Tuning an antibody Fv against a PIN family protein

The target is a putative PIN family toxin component of a toxin-antitoxin system from Bacteroidota: MKNKFFVFDTNTLISASIAYTSNPKKAVDKARRVGKLLFSNETLNELSLVLMRRKFDKYISLEDRLVYLQRVEKEATIRVTTSNFTDCRDVKDNIFLNLAFDWNAECIISGDTDLLILNPFKEIPIITPTQFLEQYS

The starting binder is an antibody Fv: VH: EVQLQQSGAELVKAGASVKLSCPASGLTFTNYYMHWVKQRPEQGLEWIGRIYAGDGDAKFDPKFQGKATITADTSSNTAYLQLSSLTSEDTAVYYCARQFMLYLKYWGQGTTLTVSS VL: DIQMTQSSSSFSVSLGDRVTITCKATEDIKIPVAWYQQKPGSAPRLLISGYSNPQTGVPSRFSGSGSGKDYTLSITSLQTEDVATYYCQQFDEEGTTFGGGTKLEIK

Co-folded model of the target and the binder:
Amino acid sequence: MKNKFFVFDTNTLISASIAYTSNPKKAVDKARRVGKLLFSNETLNELSLVLMRRKFDKYISLEDRLVYLQRVEKEATIRVTTSNFTDCRDVKDNIFLNLAFDWNAECIISGDTDLLILNPFKEIPIITPTQFLEQYS
Amino acid sequence: EVQLQQSGAELVKAGASVKLSCPASGLTFTNYYMHWVKQRPEQGLEWIGRIYAGDGDAKFDPKFQGKATITADTSSNTAYLQLSSLTSEDTAVYYCARQFMLYLKYWGQGTTLTVSS
Amino acid sequence: DIQMTQSSSSFSVSLGDRVTITCKATEDIKIPVAWYQQKPGSAPRLLISGYSNPQTGVPSRFSGSGSGKDYTLSITSLQTEDVATYYCQQFDEEGTTFGGGTKLEIK
């Protein structure tokens, strides 16, 4: 039986970690129930750099963020990517396209307009957390 | 697999400048910080600075402000360390390292720099 | 900036010993230190990252611990291949700092 792979952008994962009743959180939880959250070394690395920024101190203690990262590193489905797409306006975001394409993700879940305007990317949906919850109900 | 193959040993006169290179392979270069670390003979590790290859944002230890310049070339996937106004204090091994998450996971073999009078 | 101090520059040790290497920060650090091993003529090697667990391929006799300003690397049964210099490293958003190193020497 094939596992379904879901790619979340960094800001959606961070939003999910901040607010336990938010649509990002619900989307992450649903994706874990119906499949697997897919990471590359690049997307895992970006999550660690962004989540450790001091601006998040007022939302989540550093200790809780470090525990979250440790759990993600141990439990995530991590895959090596070989694609080098350049479609994103922000070059840093191409890592999500590379990952999703190389490993046939079901969709990319993002609130970022620069990713969303590429929907669909090579037949891969790029959708918001709200759209994901509606489509995979 | 990440590989950092640093440039070869350098012998340079005091007062001159040198540019050391660290071509990287194995991972998307533009998404990683590259670090430079100095180690004098029989001494500890000293962090020089880092660069984010994707946007060229560099930061330095205050001791190396004005001494070191760090650049990255995304077309060759290479990080560079330039050292100016060389003195005997600059004689050292210089390591490049690629950051993964919050730590320096991948290290080059080091480049030995000798500064002669 | 935060400074990292390793109080002992060297230890004389015997095979099979339990060895504890300490690293102290000038301020409470928020991200747990990483530990590196360096053998003569070689680049440093990451041993312990973040939450005290050894990296893949690092023997289980290595462990890290600590909080606030005080951090330790423990080796529970010293082997010949563990004779090296050990460095702690802290990370923050502005950069990174290494400790001065602690060299293990066989008696």

HC and LC mark the binder's heavy and light chains, each numbered sequentially, and residues without a chain label belong to the target. The site is mostly helical. One stretch presents Asn41, Glu42 and Asn45 beside the hydrophobic Leu44, Leu49 and Met52, while another mixes Leu62, Leu66 and Leu69 with Glu63, Gln70 and Glu73. Every structure and change in binding here comes from computation, not experiment. Each design is compared with the baseline, the best one so far.

What happens with HC Tyr52 to Phe and HC Asp55 to Trp, both in CDR-H2? The design is a much poorer predicted binder. In the baseline, the tyrosine rests against Lys92 and the aspartate forms a salt bridge with it. Lost polarity or added bulk may be responsible, but the model cannot place the variant reliably.

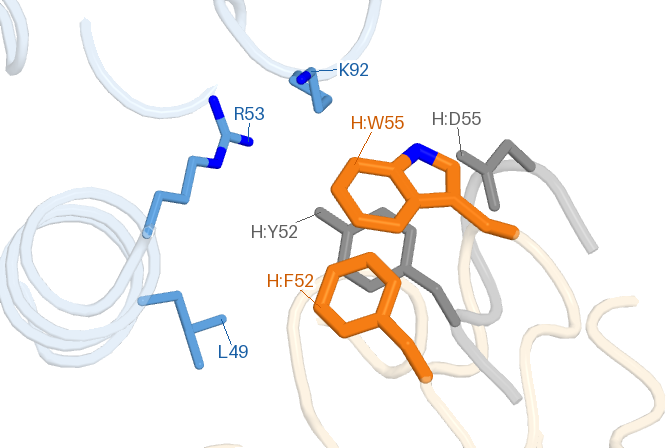
HC Tyr52 to Phe and HC Asp55 to Trp, with old side chains gray, new ones orange, and target Leu49, Arg53 and Lys92 blue. Each close-up shows one of several predicted models, with close polar atoms joined by dashes; only those that persist from model to model count as bonds in the text.

How about LC Ile31 to Gly in CDR-L1 and LC Tyr51 to Gly in CDR-L2? Binding is predicted to be far weaker. The isoleucine only grazes the target, whereas the tyrosine lies against Leu66 and Gln70 and hydrogen-bonds to the Glu63 backbone. Glycines offer no side chains and may loosen the loops, and no convincing complex emerges.

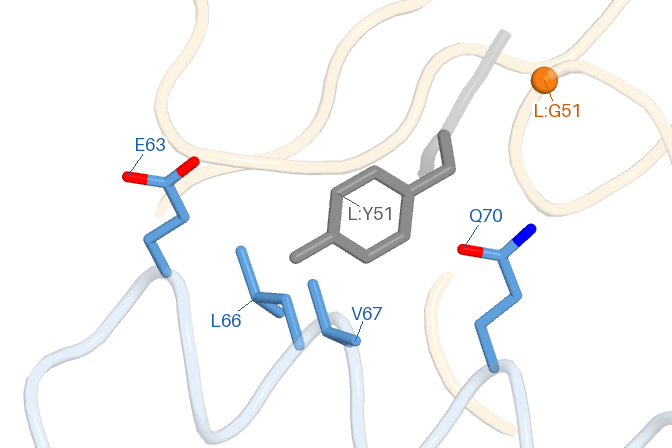
LC Tyr51 to Gly beside Glu63, Leu66 and Gln70.

What about HC Tyr32 to Phe in CDR-H1 with HC Met101 to Ile in CDR-H3? The pair is predicted to be damaging. Phenylalanine gives up a hydrogen bond to Glu42 while adding contact with Asn41. The shorter, branched isoleucine keeps Leu44 and Ser48 but no longer reaches Leu69. CDR-H2 also loses its hold on Lys92.

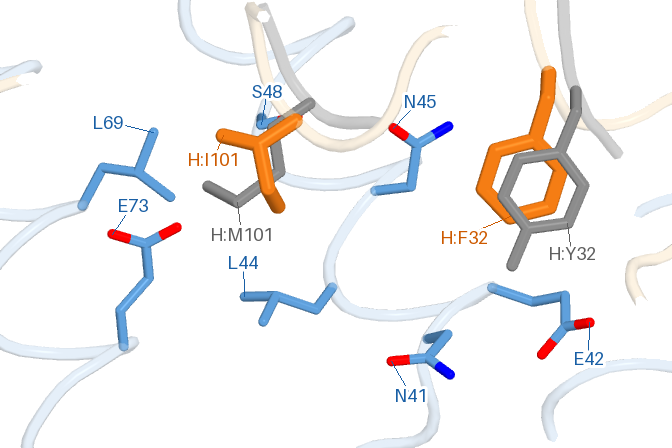
HC Tyr32 to Phe and HC Met101 to Ile near Glu42, Leu44, Asn45 and Leu69.

How do HC Tyr33 to Phe, HC Tyr52 to Ser, HC Leu102 to Lys and LC Pro32 to Ala fare together? By the model, this design is far less likely to bind. The original HC residues touch Leu49, Lys92 and Met52, respectively. Lysine's charge plausibly suits the greasy Met52 surface badly, but four mutations and an uncertain structure leave the cause open.

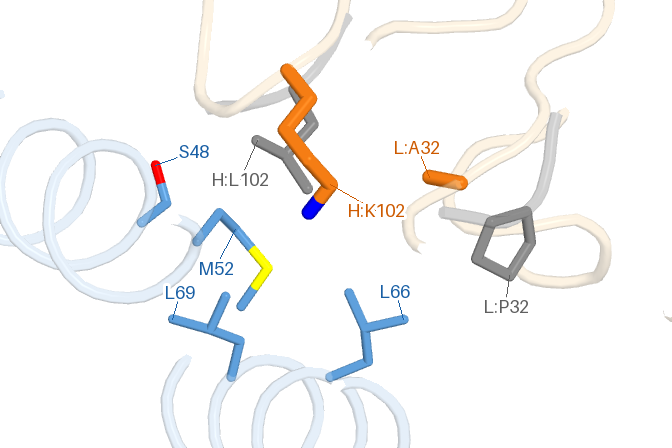
HC Leu102 to Lys and LC Pro32 to Ala, overlaid on the baseline pose near Met52, Leu66 and Leu69.

What comes of HC Phe100 to Leu with LC Pro32 to Ile? Predicted binding is much weaker, with no dependable structure. The phenylalanine, in CDR-H3, covers Asn41 and Asn45, while the proline just brushes Leu66. A flat ring may fit those amides better than leucine, though neither mutation is tested alone.

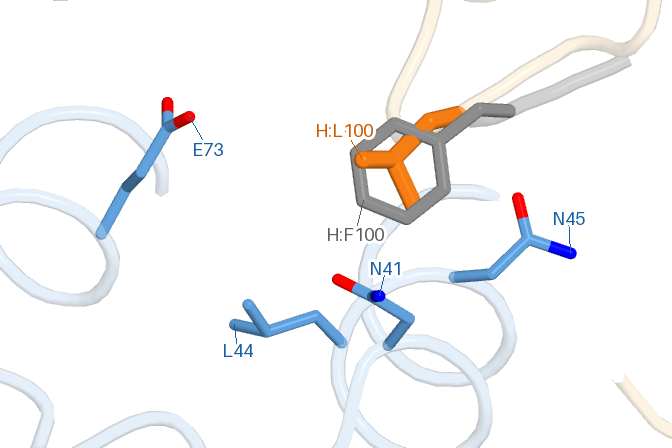
HC Phe100 to Leu beside Asn41, Leu44 and Asn45.

Does LC Asp92 to Asn, in CDR-L3, make a difference? It is predicted to be severely damaging. The aspartate has no consistent contact with the target and the variant's placement is uncertain, so the contacts do not explain this result.

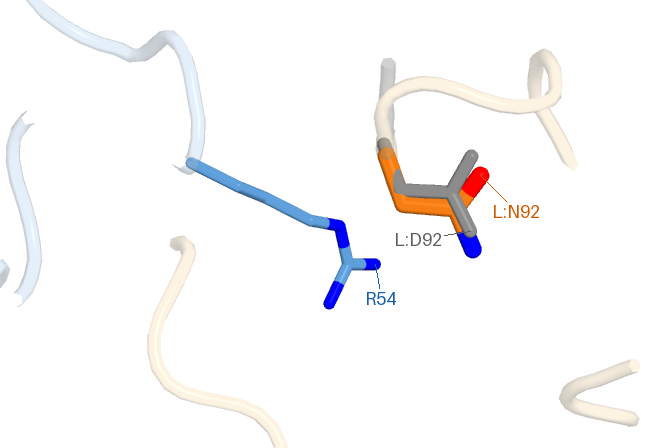
LC Asp92 to Asn, overlaid on the baseline pose near Arg54.

What if HC Phe100 to Leu accompanies LC Lys30 to Ile, LC Tyr51 to Met and LC Asn53 to Glu? The result is a far poorer predicted binder, so the starting Fv remains the baseline. Two interface rings disappear, along with the lysine touching Leu62, and an acid arrives near a helix already carrying glutamates. Without a trustworthy pose, any of these could be the cause.

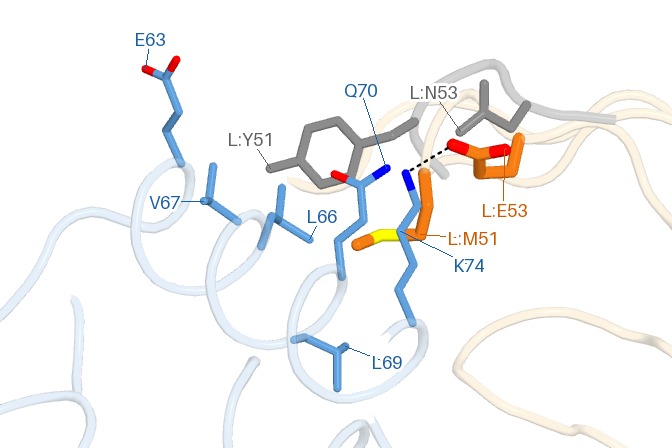
LC Tyr51 to Met and LC Asn53 to Glu near Glu63, Leu66 and Gln70.

How does HC Tyr32 to Phe do alone? It is predicted to be advantageous and joins the baseline. The ring stays against Glu42 and Asn45, although its hydrogen bond and the HC Asp55 salt bridge to Lys92 both vanish. Those bonds appear dispensable, but no new contact explains the gain. The earlier pair's setback now points toward HC Met101 to Ile.

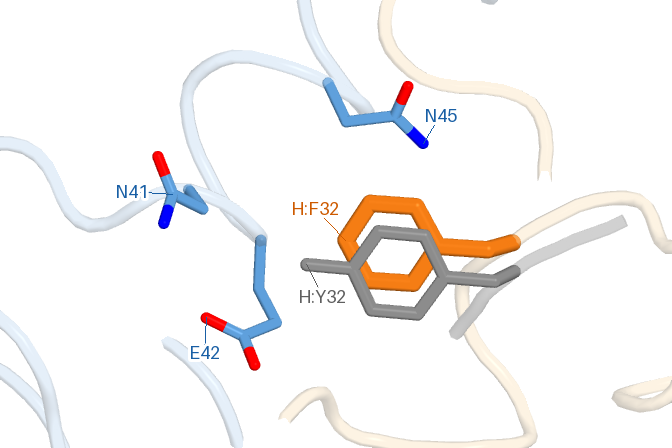
HC Tyr32 to Phe beside Asn41, Glu42 and Asn45.

What follows from HC Met101 to Leu and LC Glu94 to Asp? The design is predicted to bind more tightly, and both mutations are kept. Leucine retains Leu44 and the backbone hydrogen bond to Asn45, trading Ser48 for Glu73, while HC Leu102 picks up Ser48. The shorter aspartate loses a salt bridge to Arg54 in this model. Leucine branches farther from the backbone than isoleucine and may fit more easily, though its contribution is not isolated.

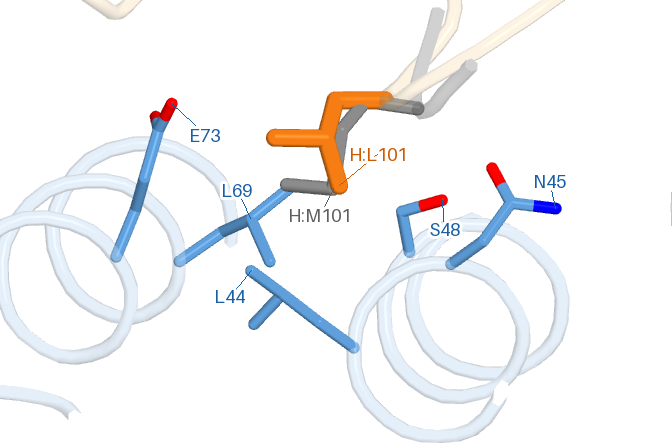
HC Met101 to Leu among Leu44, Asn45, Ser48 and Glu73.

And HC Asn31 to Tyr with LC Glu93 to Tyr? This is a better predicted binder and becomes the baseline. HC Tyr31 preserves a backbone hydrogen bond to Asn45 and spreads across Glu42, Lys92 and Ile95. LC Tyr93 stays against Arg54, exchanging a salt bridge there for a hydrogen bond to Asp57. Broad rings may help by covering long charged side chains. Elsewhere, HC Leu102 gains Leu69 and LC Tyr51 leaves Gln70.

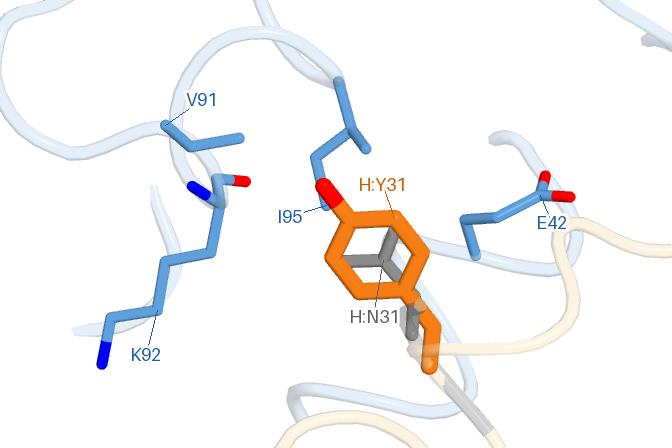
HC Asn31 to Tyr near Glu42, Lys92 and Ile95.

What is the effect of HC Phe100 to Tyr, LC Lys30 to His, LC Pro32 to Leu and LC Asn53 to Lys? The model finds binding more likely, and all four carry forward. Tyrosine keeps the ring's packing and adds a hydrogen bond to Asn41. Histidine touches Glu63 as well as Leu62, and leucine extends proline's Leu66 contact to Met52 and Leu62. Lysine replaces a Gln70 contact with a salt bridge to Glu73. Together these seem to outweigh LC Asp28 approaching the similarly charged Glu63.

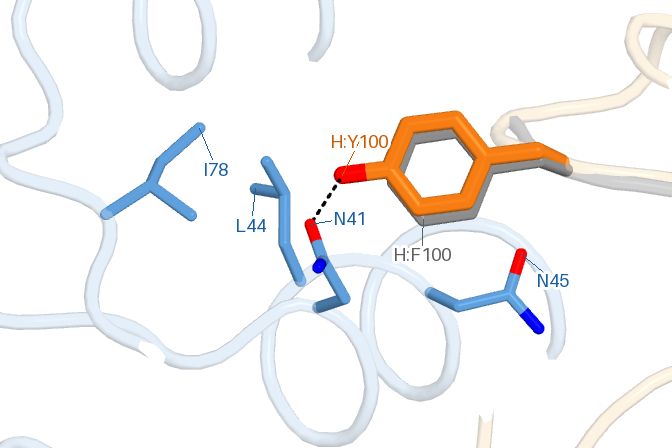
HC Phe100 to Tyr beside Asn41, Leu44 and Asn45.

Where do HC Gln99 to Leu and LC Tyr93 to Glu lead? Predicted binding weakens, and neither is kept. The CDR-H3 leucine settles on Leu49, which glutamine only skims. Glutamate reaches Arg53 and the Arg54 backbone but forfeits tyrosine's Asp57 hydrogen bond and its packing against Arg54 and Leu62. CDR-H1 also loses backbone hydrogen bonds to Glu42 and Asn45, and new HC contacts apparently do not compensate.

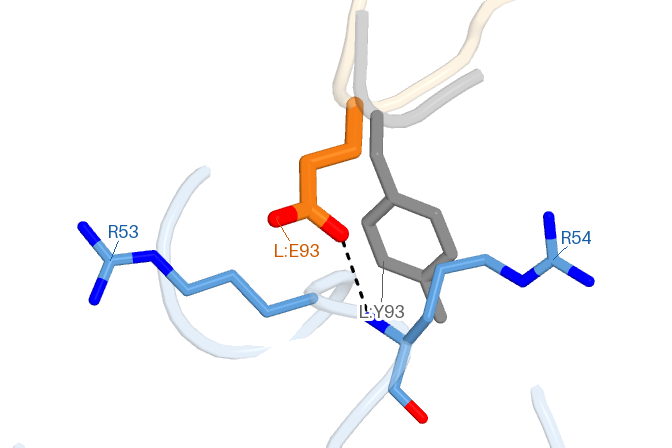
LC Tyr93 to Glu near Arg53 and Arg54, with the baseline overlaid on the new pose.

How about HC Phe32 to Tyr, HC Tyr100 to Gly, LC Lys53 to Pro and the framework mutation LC Ser49 to Gly? The combination is predicted to be highly damaging and is dropped. No reliable structure results, but removing the ring on Asn41 and Asn45 and the charge paired with Glu73 offers a plausible explanation.

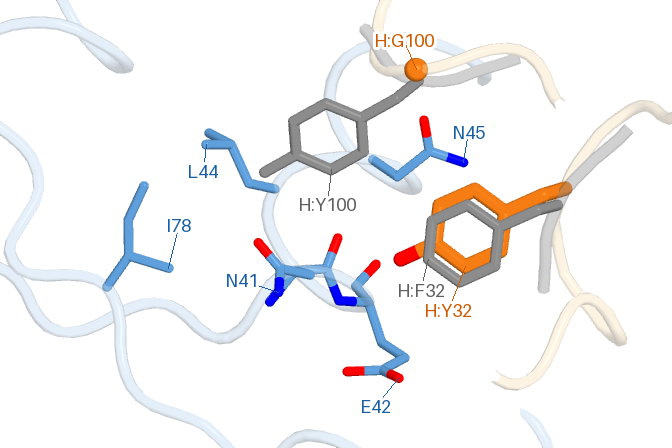
HC Phe32 to Tyr and HC Tyr100 to Gly, overlaid on the baseline pose near Asn41, Glu42 and Asn45.

What does LC Ile31 to Gly do by itself? It is predicted to be tolerated, with binding about unchanged, and the baseline keeps isoleucine. Packing against Glu63 and Leu66 dwindles to a faint touch on Leu66, so it seems to contribute little. This casts suspicion on LC Tyr51 to Gly in the earlier glycine pair, although the surrounding residues have since changed.

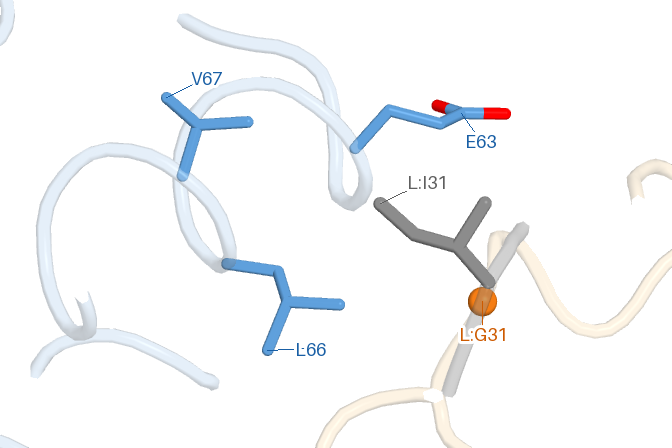
LC Ile31 to Gly beside Glu63, Leu66 and Val67.

The best design overall is a far better predicted binder than the start. It carries Tyr31, Phe32, Tyr100 and Leu101 on HC, and His30, Leu32, Lys53, Tyr93 and Asp94 on LC.

Its sequence is: VH: EVQLQQSGAELVKAGASVKLSCPASGLTFTYFYMHWVKQRPEQGLEWIGRIYAGDGDAKFDPKFQGKATITADTSSNTAYLQLSSLTSEDTAVYYCARQYLLYLKYWGQGTTLTVSS VL: DIQMTQSSSSFSVSLGDRVTITCKATEDIHILVAWYQQKPGSAPRLLISGYSKPQTGVPSRFSGSGSGKDYTLSITSLQTEDVATYYCQQFDYDGTTFGGGTKLEIK

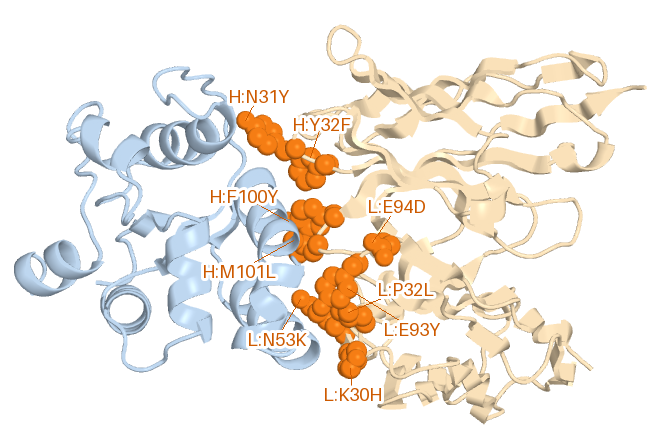
The final complex, with the target pale blue, the binder pale orange and side chains that differ from the start as orange spheres.

What does this target want? The predictions favor aromatic rings at HC positions 31, 32 and 100 around Asn41, Glu42 and Asn45, supported by backbone hydrogen bonds to Asn45. They favor leucines at HC 101, HC 102 and LC 32 over the hydrophobic patch of Leu44, Met52, Leu62, Leu66 and Leu69. Polar partners complete the interface: LC Lys53 for Glu73, LC Tyr93 for Asp57, and LC Asp94, which does pair with Arg54 in the final model.

Most of these preferences rest on grouped mutations, as do the cautions against shrinking HC 100, putting isoleucine at HC 101, charging HC 102 or replacing LC Tyr51. The predictions also favor keeping LC Asp92, even though it has no steady target contact.